# Side-chain swaps in a nanobody against a HigB family toxin

A phenylalanine sits on a helix of the target, a HigB family toxin from a type II toxin-antitoxin system of the Cyanobacteriota/Melainabacteria group. Around it, small and hydrophobic side chains mix with charged ones to form a largely helical site. The binder is a nanobody (VHH) of 117 residues. All structures and outcomes here are computed predictions, and none has been tested by experiment.

Target sequence: MEIINETELHSFAKKHSNARKALANWFDITSAAAWKSFAEVRETFRSADYVKQQVVFDIGGNNIRLISSIDCAAQRVYVLEVMTHADYDRWKA

Starting binder: DVQLVESGGGVVQPGGSLRLSCVASGYVPRLDIMGWYRQAPGKEREKVAHIGRLDVTDYADSAKGRFTISRDESKNTVYLQMNSLRPEDTAAYYCRAINLSRRLDYWGQGTLVTVSS

Predicted complex (target, then binder):
């Protein structure tokens, strides 16, 4: 998959240095992946969720939420926001 | 196509330092992983260091504490600072660059490092 708006990862990692390795691991796995559907996303990331027509990844042992839009036809993952678990609970509400 | 060009190799005494550089040029895609490998005469090529997304680094045991990998993404350049050099560090050093999504894997031509008195 081609990852779009990588700057969100850099910004979050700058504020939360303990998130760097977990976000880099997500990036590497996602970059190497060729998902054709959300089912394949869930095979790769068992905790991934489909909310408000977006894919939400649970990263760093449930500490980080990465909100994305995935275009399987274009093989692109758009990073929309990266936030803490607490911020995500407010966003979801 | 991408061309990787190494520089900074040479002859140095034991305990000395060298800084290797590798510049990617041409039609350069996003480089997710950049790194350094080495091959001594009569030996297999071995990993020295990698630097990935968010500047996450990985070092071979032989390099830990002596070598530092870094990069400047705006210049498509990766560096290897080599300190406390020993004769066993004598090798050809190769730059590697990878685009994960396109399965692209690039190698440089190598730069020679000789550590001898």
């Amino acid at each position: 998959m081609e990852i779009i708006n990588e700057t969100e990862l850099h910004s979050f990692a700058k504020k939360h240095s303990n998130a760097r390795k977990a976000l880099a691991n997500w990036f590497d796995i996602t970059s190497a992946a060729a998902w054709k559907s959300f089912a394949e996303v869930r095979e790769t990331f068992r905790s991934a969720d489909y909310v408000k027509q977006q894919v939400v990844f649970d990263i760093g042992g449930n500490n980080i939420r990465l909100i994305s839009s995935i275009d399987c036809a274009a093989q692109r993952v758009y990073v929309l926001e990266v936030m803490t678990h607490a911020d995500y609970d407010r966003w979801k509400a | 196509d991408v061309q990787l060009v190494e520089s900074g190799g040479g002859v140095v005494q034991p305990g000395g330092s060298l800084r290797l550089s590798c510049v990617a040029s041409g039609y350069v895609p996003r480089l997710d992983i950049m790194g350094w490998y080495r091959q001594a005469p009569g030996k297999e090529r071995e990993k020295v260091a990698h630097i990935g997304r968010l500047d996450v680094t990985d070092y071979a045991d032989s390099a830990k504490g002596r070598f530092t990998i870094s990069r400047d993404e705006s210049k498509n350049t990766v560096y290897l600072q080599m300190n406390s050099l020993r004769p066993e560090d004598t090798a050809a050093y190769y730059c590697r660059a990878i685009n994960l999504s396109r399965r692209l894997d690039y190698w440089g031509q190598g730069t020679l490092v000789t550590v001898s008195s």

Numbering runs sequentially along each chain and follows no antibody scheme. Each step makes one or two swaps in the binder and is compared with the reference, the best design up to that point.

At the start, binder Arg30 in CDR1 forms a salt bridge with target Glu6 and a hydrogen bond to the backbone of target Ile3. In CDR2, Arg53 meets the target's Glu6 and Phe27, while Leu54 and Val56 rest on the neighboring helical surface. In CDR3, Leu100 lies against target Asp28 and Ser31, and Arg103 hydrogen-bonds to the backbone of target Ala32.

## CDR2 and the helical face

In step 1, G52N+R53F is evaluated for its effect on binding, and the predicted call is unfavorable. In the reference, binder Gly52 has no steady contact, while Arg53 pairs with target Glu6 and leans on Phe27. The variant cannot be placed reliably on the target, so there are no new contacts to explain the loss or assign it to either swap. The starting design remains the reference.

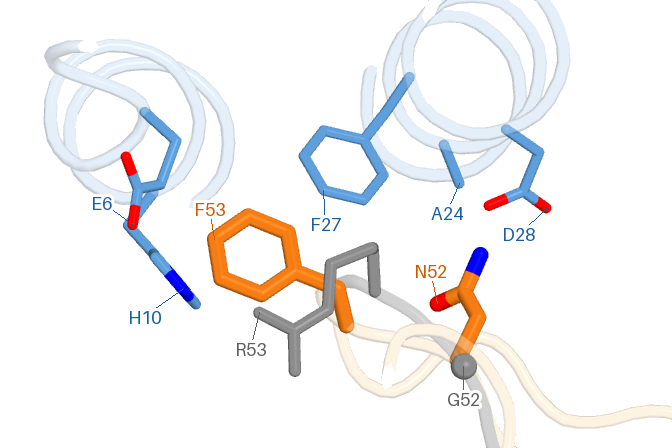
R53F and G52N near target Glu6, His10, Ala24, Phe27 and Asp28, with old side chains in gray, new ones in orange and target residues in blue, as in every close-up. The close-ups each come from a single predicted structure, whose polar contacts are dashed; a bond that most other predictions lack is treated as absent in the text.

Step 2 enters I33L+R53F, a large predicted improvement on the reference. Binder Phe53 gives up the arginine's salt bridge and lies against target Glu6, Leu9, His10, Ala24 and Phe27. Binder Asp32 also reaches target Phe27, while Leu54 loses touch with target Leu9 and Ala24. CDR1 position 33 has no steady contact before or after. An aromatic ring plausibly suits this partly hydrophobic patch, though an indirect role for Leu33 cannot be excluded. Since step 1 also contains Phe53, any benefit seems to depend on the residues around it. Both swaps carry forward.

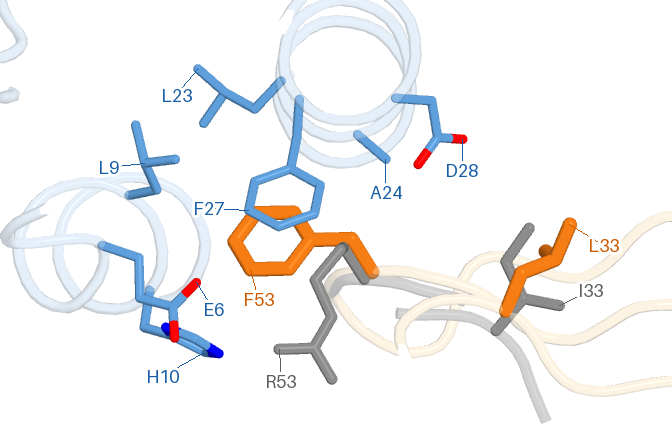
R53F and I33L with target Glu6, Leu9, His10, Leu23, Ala24, Phe27 and Asp28.

Per the model, L54K+S101I in step 3 probably impairs recognition of the target severely. Binder Leu54 contacts target His10, Ala13 and Arg20, and its backbone hydrogen-bonds to Arg20, whereas Ser101 in CDR3 only grazes target Met1, Glu2 and Ser31. No dependable binding mode emerges for the variant. A lysine's positive charge beside target Arg20 is a possible cause, but the two swaps are not separated, and neither is kept.

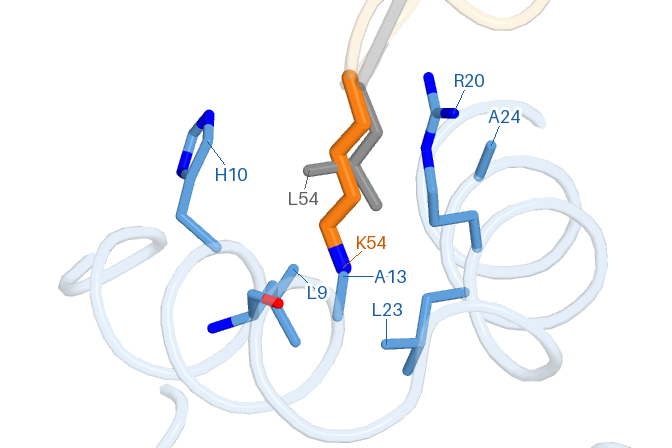
L54K, laid onto the earlier design's pose, with target Leu9, His10, Ala13, Arg20, Leu23 and Ala24.

With L54T+V56G on the binder in step 4, predicted binding is sharply down against the reference. Binder Val56 normally covers target Arg20, Lys21 and Ala24, next to the surface held by Leu54. Threonine is shorter and more polar than leucine, and glycine has no side chain, so together they probably remove much of the loop's nonpolar contact. The variant's position on the target is uncertain, and the reference stands.

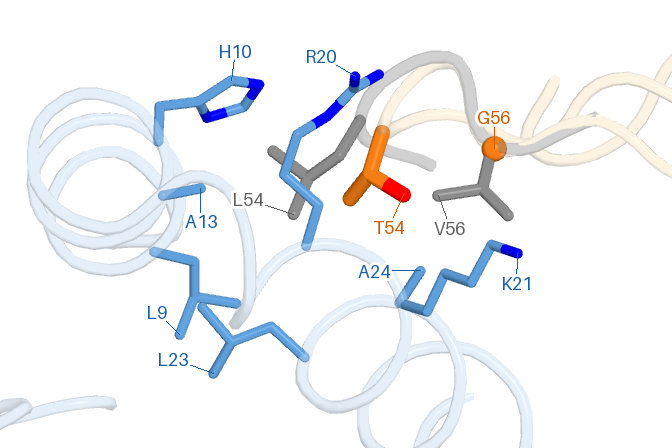
L54T and V56G, superimposed on the earlier design's pose, with target Leu9, His10, Ala13, Arg20, Lys21, Leu23 and Ala24.

## CDR2 and CDR3, from target Arg20 to Ala32

Step 5 assesses D55E+S101V, and the predicted effect on binding is neutral. Binder Asp55 in CDR2 only brushes target Arg20, whereas Glu55 hydrogen-bonds to it through the binder's backbone. Val101 settles against target Met1 and Ser31. Meanwhile, binder Asp32 loses target Phe27, and binder Phe53 loses target Glu6. The gains and losses may offset each other, and the swaps are not adopted.

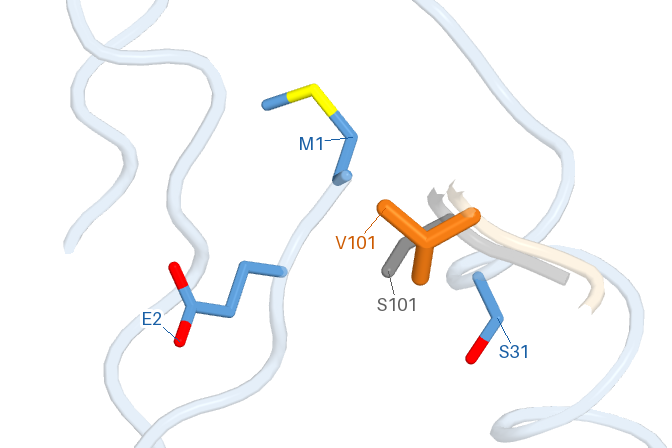
S101V beside target Met1, Glu2 and Ser31.

The entry for step 6, L54F+L100A, is a large predicted regression from the reference. Binder Phe54 keeps the leucine's contacts and adds target Leu9, Leu23 and Ala24. Ala100 retains target Ser31 and trades Asp28 for Ala32, and binder Ser101 comes to rest on Ser31. These contacts do not explain the decline. The ring may crowd its site, or alanine may be too small to cover the helix. The reference is unchanged.

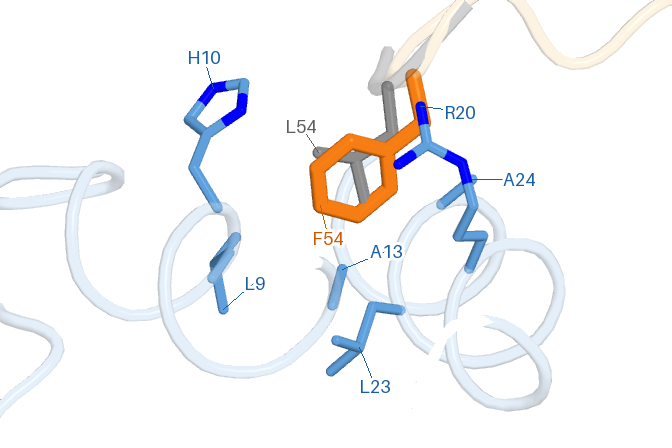
L54F among target Leu9, His10, Ala13, Arg20, Leu23 and Ala24.

According to the model, R103Q in step 7 probably impairs recognition. Binder Arg103 donates a hydrogen bond to the backbone of target Ala32, while Gln103 makes no lasting contact. The swap stands alone, so the loss belongs to this position. A shorter, uncharged side chain is presumably less able to reach and hold the backbone carbonyl. Arg103 stays.

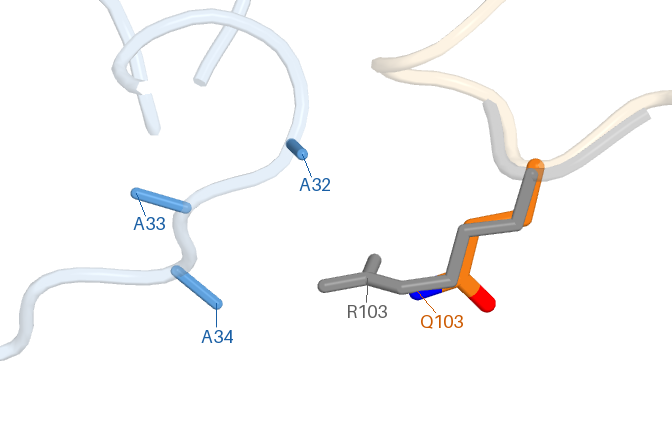
R103Q near target Ala32, Ala33 and Ala34.

Step 8 places G52R+T57E on the binder, and predicted binding is up against the reference. Where Gly52 offers no contact, Arg52 hydrogen-bonds to target Asn25 and forms a salt bridge with Asp28. Its long, positively charged side chain is well matched to this amide and carboxylate. CDR2 position 57 has no steady contact as threonine or glutamate, which makes arginine the likelier contributor, although it is not tested alone. Both swaps join the reference, in which binder Leu54 also touches target Leu23 and the backbone of Asp55 bonds to target Arg20.

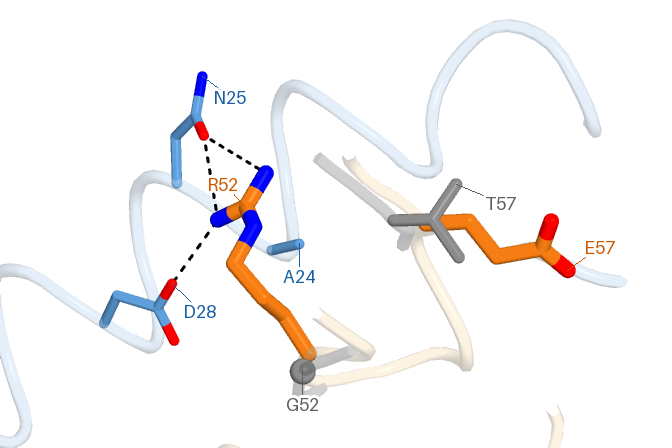
G52R and T57E with target Ala24, Asn25 and Asp28.

For E57I+L100R in step 9, the predicted call on binding is neutral. Binder position 57 still makes no steady contact. Arg100 preserves the leucine's contacts with target Asp28 and Ser31, adds Ala32 and forms a salt bridge with Asp28, but binder Arg103 loses its bond to the Ala32 backbone. One polar interaction may simply replace another, and target Asp28 already has a partner in binder Arg52. Neither swap is retained.

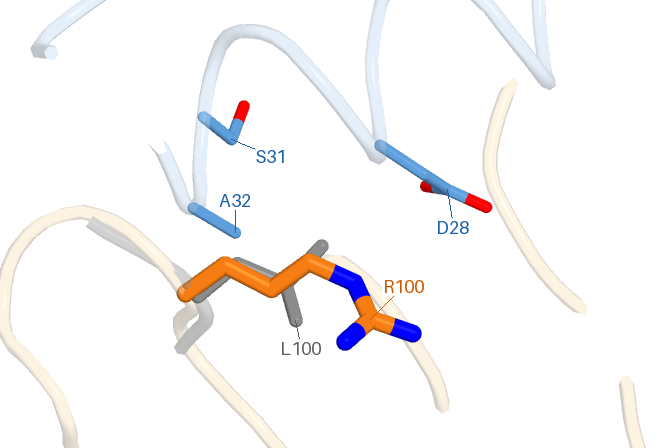
L100R against target Asp28, Ser31 and Ala32.

Step 10 enters L54E+R103I, a steep predicted regression from the reference. Glutamate puts a charge where binder Leu54 meets target His10, Ala13, Arg20 and Leu23. Isoleucine cannot donate the side-chain hydrogen bond that binder Arg103 makes to target Ala32. Either change could do harm, and with no trustworthy placement of the variant, their shares are unknown. Both are discarded.

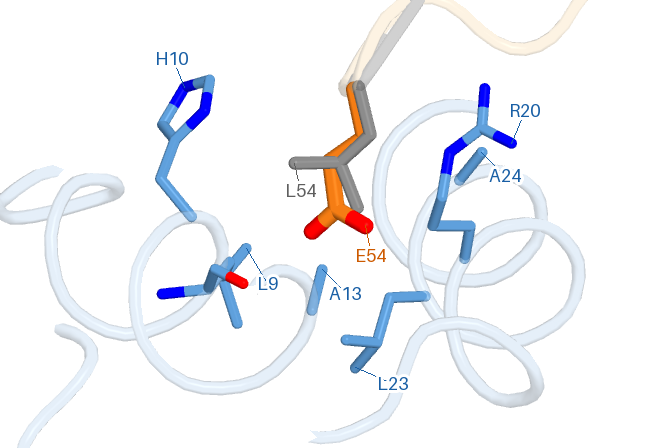
L54E, overlaid on the earlier design's pose, with target Leu9, His10, Ala13, Arg20, Leu23 and Ala24.

## CDR2 opposite target Asn25, Phe27 and Asp28

Per the model, R52G+D55E in step 11 probably weakens recognition. Returning binder position 52 to glycine removes the hydrogen bond to target Asn25 and the salt bridge with Asp28. Glu55 keeps the backbone bond to target Arg20 that Asp55 makes. Because D55E is also part of the neutral pair in step 5, the missing arginine is the more likely cause, in line with step 8. The reference keeps Arg52 and Asp55.

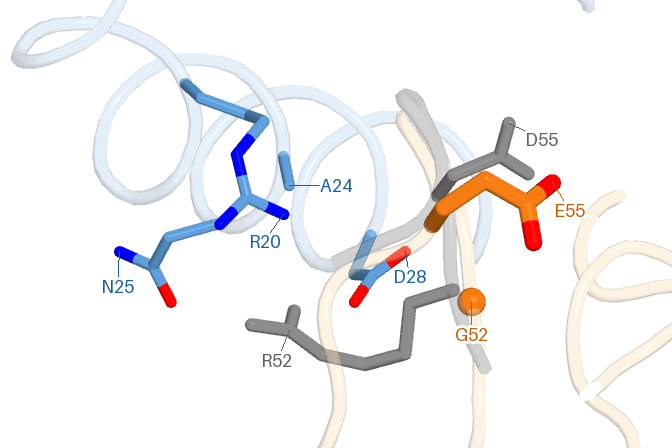
R52G and D55E with target Arg20, Ala24, Asn25 and Asp28.

With R52Y+F53V on the binder in step 12, predicted binding falls far below the reference. Tyrosine lacks the charge that pairs binder Arg52 with target Asp28, and valine is much smaller than the Phe53 ring that spans target Leu9, His10, Ala24 and Phe27. The model finds no convincing arrangement for the complex, so both explanations remain inferences. The pair is dropped.

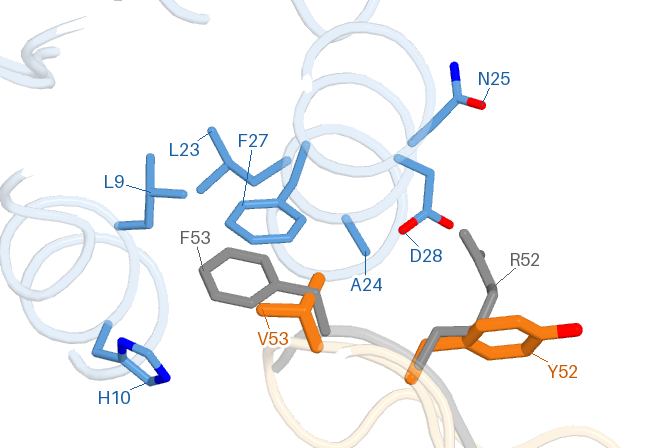
F53V and R52Y with target Leu9, His10, Leu23, Ala24, Asn25, Phe27 and Asp28.

## CDR1 and CDR3 at the edges of the site

Step 13 evaluates R30Y+L100Y, and the predicted call is neutral. Binder Tyr30 loses the arginine's salt bridge with target Glu6 and finds no steady contact in its place. Tyr100 covers target Asp28 and Ser31 as leucine does, and extends to Ala32. Either the salt bridge matters little or the wider CDR3 contact compensates for it. The reference is left as it is.

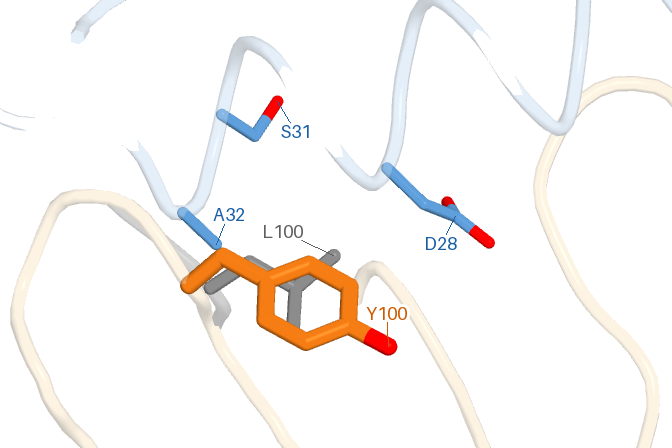
L100Y against target Asp28, Ser31 and Ala32.

The entry for step 14, I98L+R103K, shows no appreciable predicted change from the reference. Binder position 98 in CDR3 has no steady target contact in either form. Lys103 preserves the hydrogen bond to the backbone of target Ala32. Set beside the glutamine of step 7, this suggests that a long, positively charged donor is what suits the position. The swaps are not carried forward.

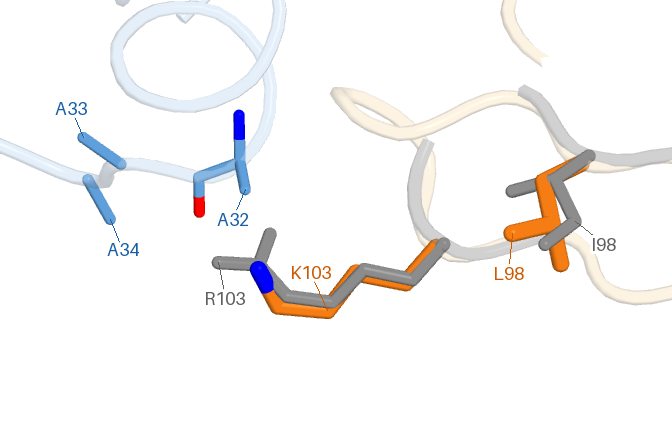
R103K and I98L with target Ala32, Ala33 and Ala34.

## The three loops around target Phe27

By the model's estimate, R52G+F53G in step 15 probably impairs recognition greatly. The swaps strip away both the polar links from binder Arg52 to target Asn25 and Asp28 and the ring that lies against target Phe27. Adjacent glycines may also loosen CDR2. The variant has no well-defined placement, and the loss exceeds that of step 11, where Phe53 remains. The reference holds.

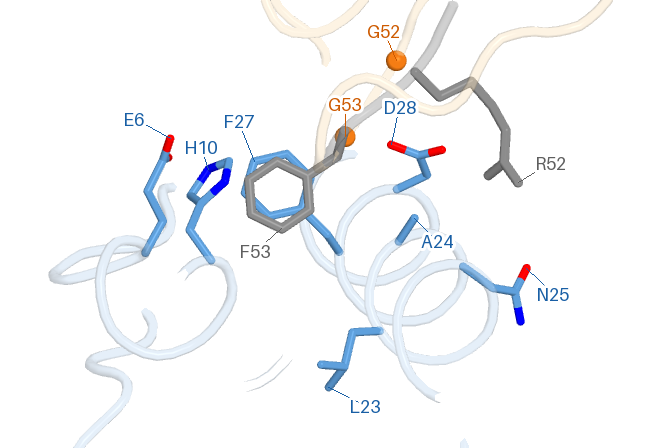
F53G and R52G with target Glu6, His10, Leu23, Ala24, Asn25, Phe27 and Asp28.

Step 16 puts R30Q+F53W on the binder, and predicted binding is far down against the reference. Binder Gln30 forms no salt bridge and only skims target Glu6 and Phe27. Trp53 keeps the phenylalanine's contacts and adds target Leu23, so the contacts alone do not account for so large a drop. Step 13 loses the same salt bridge without a net penalty, which hints that tryptophan is too bulky here, though it is not isolated. Neither swap is kept.

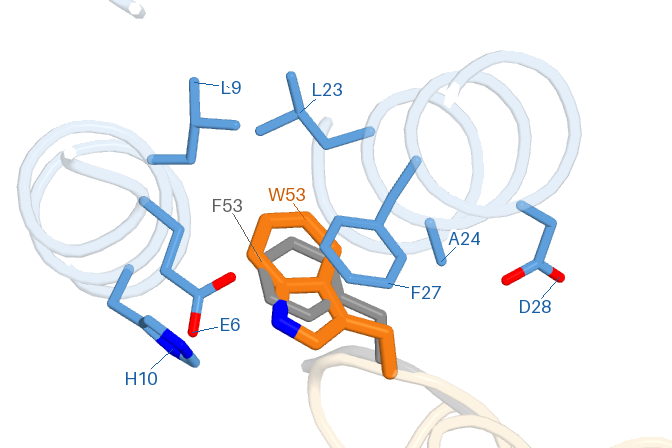
F53W among target Glu6, Leu9, His10, Leu23, Ala24, Phe27 and Asp28.

In step 17, L54Y+V56Y is assessed, and the predicted effect on binding is strongly unfavorable. Large rings replace the compact binder side chains that lie against target His10, Ala13, Arg20, Lys21, Leu23 and Ala24. The model cannot settle on a position for the variant. Crowding is plausible, and would agree with the result for the pair containing Phe54 in step 6. Leu54 and Val56 remain.

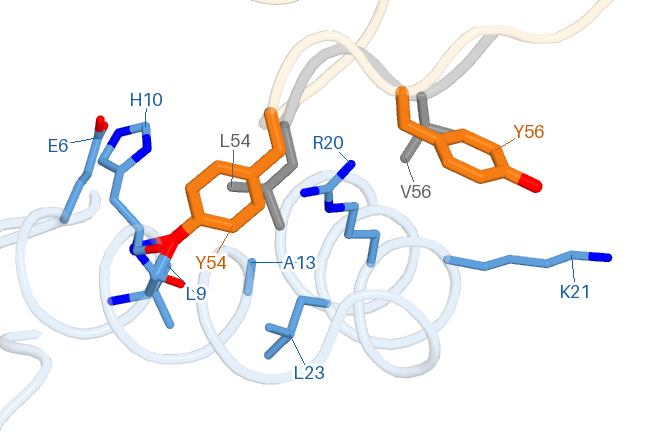
L54Y and V56Y, laid onto the earlier design's pose, with target Glu6, Leu9, His10, Ala13, Arg20, Lys21 and Leu23.

Step 18 enters L100I, a predicted improvement on the reference. Binder Ile100 keeps target Asp28 and Ser31 and adds Ala32, while binder Ser101 gains contact with Ser31. The gain belongs to this lone swap. Reaching Ala32 is probably not the whole explanation, since alanine, arginine and tyrosine also do so in pairs that bring no gain. Isoleucine's branch close to the backbone may fit the helix surface better or steady the loop. The swap is retained.

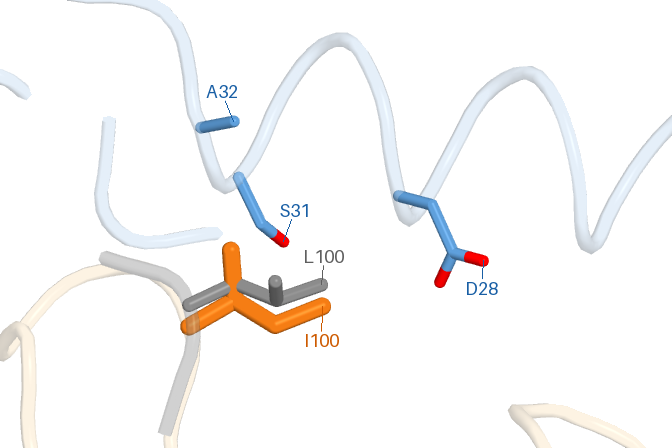
L100I against target Asp28, Ser31 and Ala32.

## The resulting complex

The best design overall comes from step 18 and carries I33L+G52R+R53F+T57E+L100I. It is predicted to bind far better than the starting nanobody, and its interface is modelled with confidence.

Final binder: DVQLVESGGGVVQPGGSLRLSCVASGYVPRLDLMGWYRQAPGKEREKVAHIRFLDVEDYADSAKGRFTISRDESKNTVYLQMNSLRPEDTAAYYCRAINISRRLDYWGQGTLVTVSS

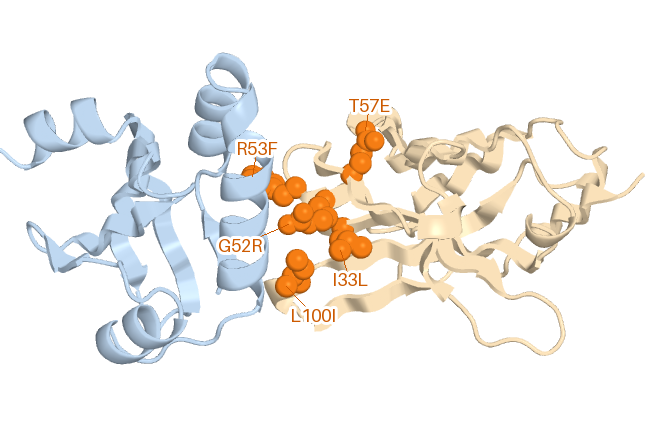
The whole final complex, with the target in pale blue, the binder in pale orange and the side chains that differ from the start as orange spheres.

## What the target wants from a binder

The predictions favor an interface centered on CDR2. Binder position 53 is best served by phenylalanine, lying against target Leu9, His10, Ala24 and Phe27. Position 52 favors arginine, which reaches target Asn25 and Asp28. Positions 54 and 56 favor the medium-sized aliphatic side chains leucine and valine on the surface around target Arg20. These preferences are inferred from paired swaps.

In CDR3, single swaps give more direct evidence. Isoleucine is preferred to leucine at binder position 100, against target Asp28, Ser31 and Ala32. Position 103 favors arginine over glutamine for bonding to the target's Ala32 backbone, and lysine appears to serve as well. Binder positions 55, 57, 98 and 101 appear to tolerate some variation, and the need for the salt bridge between binder Arg30 and target Glu6 is unresolved.

The predictions argue against asparagine, glycine or tyrosine at binder position 52, and against making positions 53, 54 or 56 markedly smaller or bulkier. Every pair that replaces Leu54, whether with a charged, polar or aromatic residue, brings a large predicted loss. Added contacts alone are a poor guide, because the modelled target seems to reward side chains of the right size and shape more than those that touch the most residues.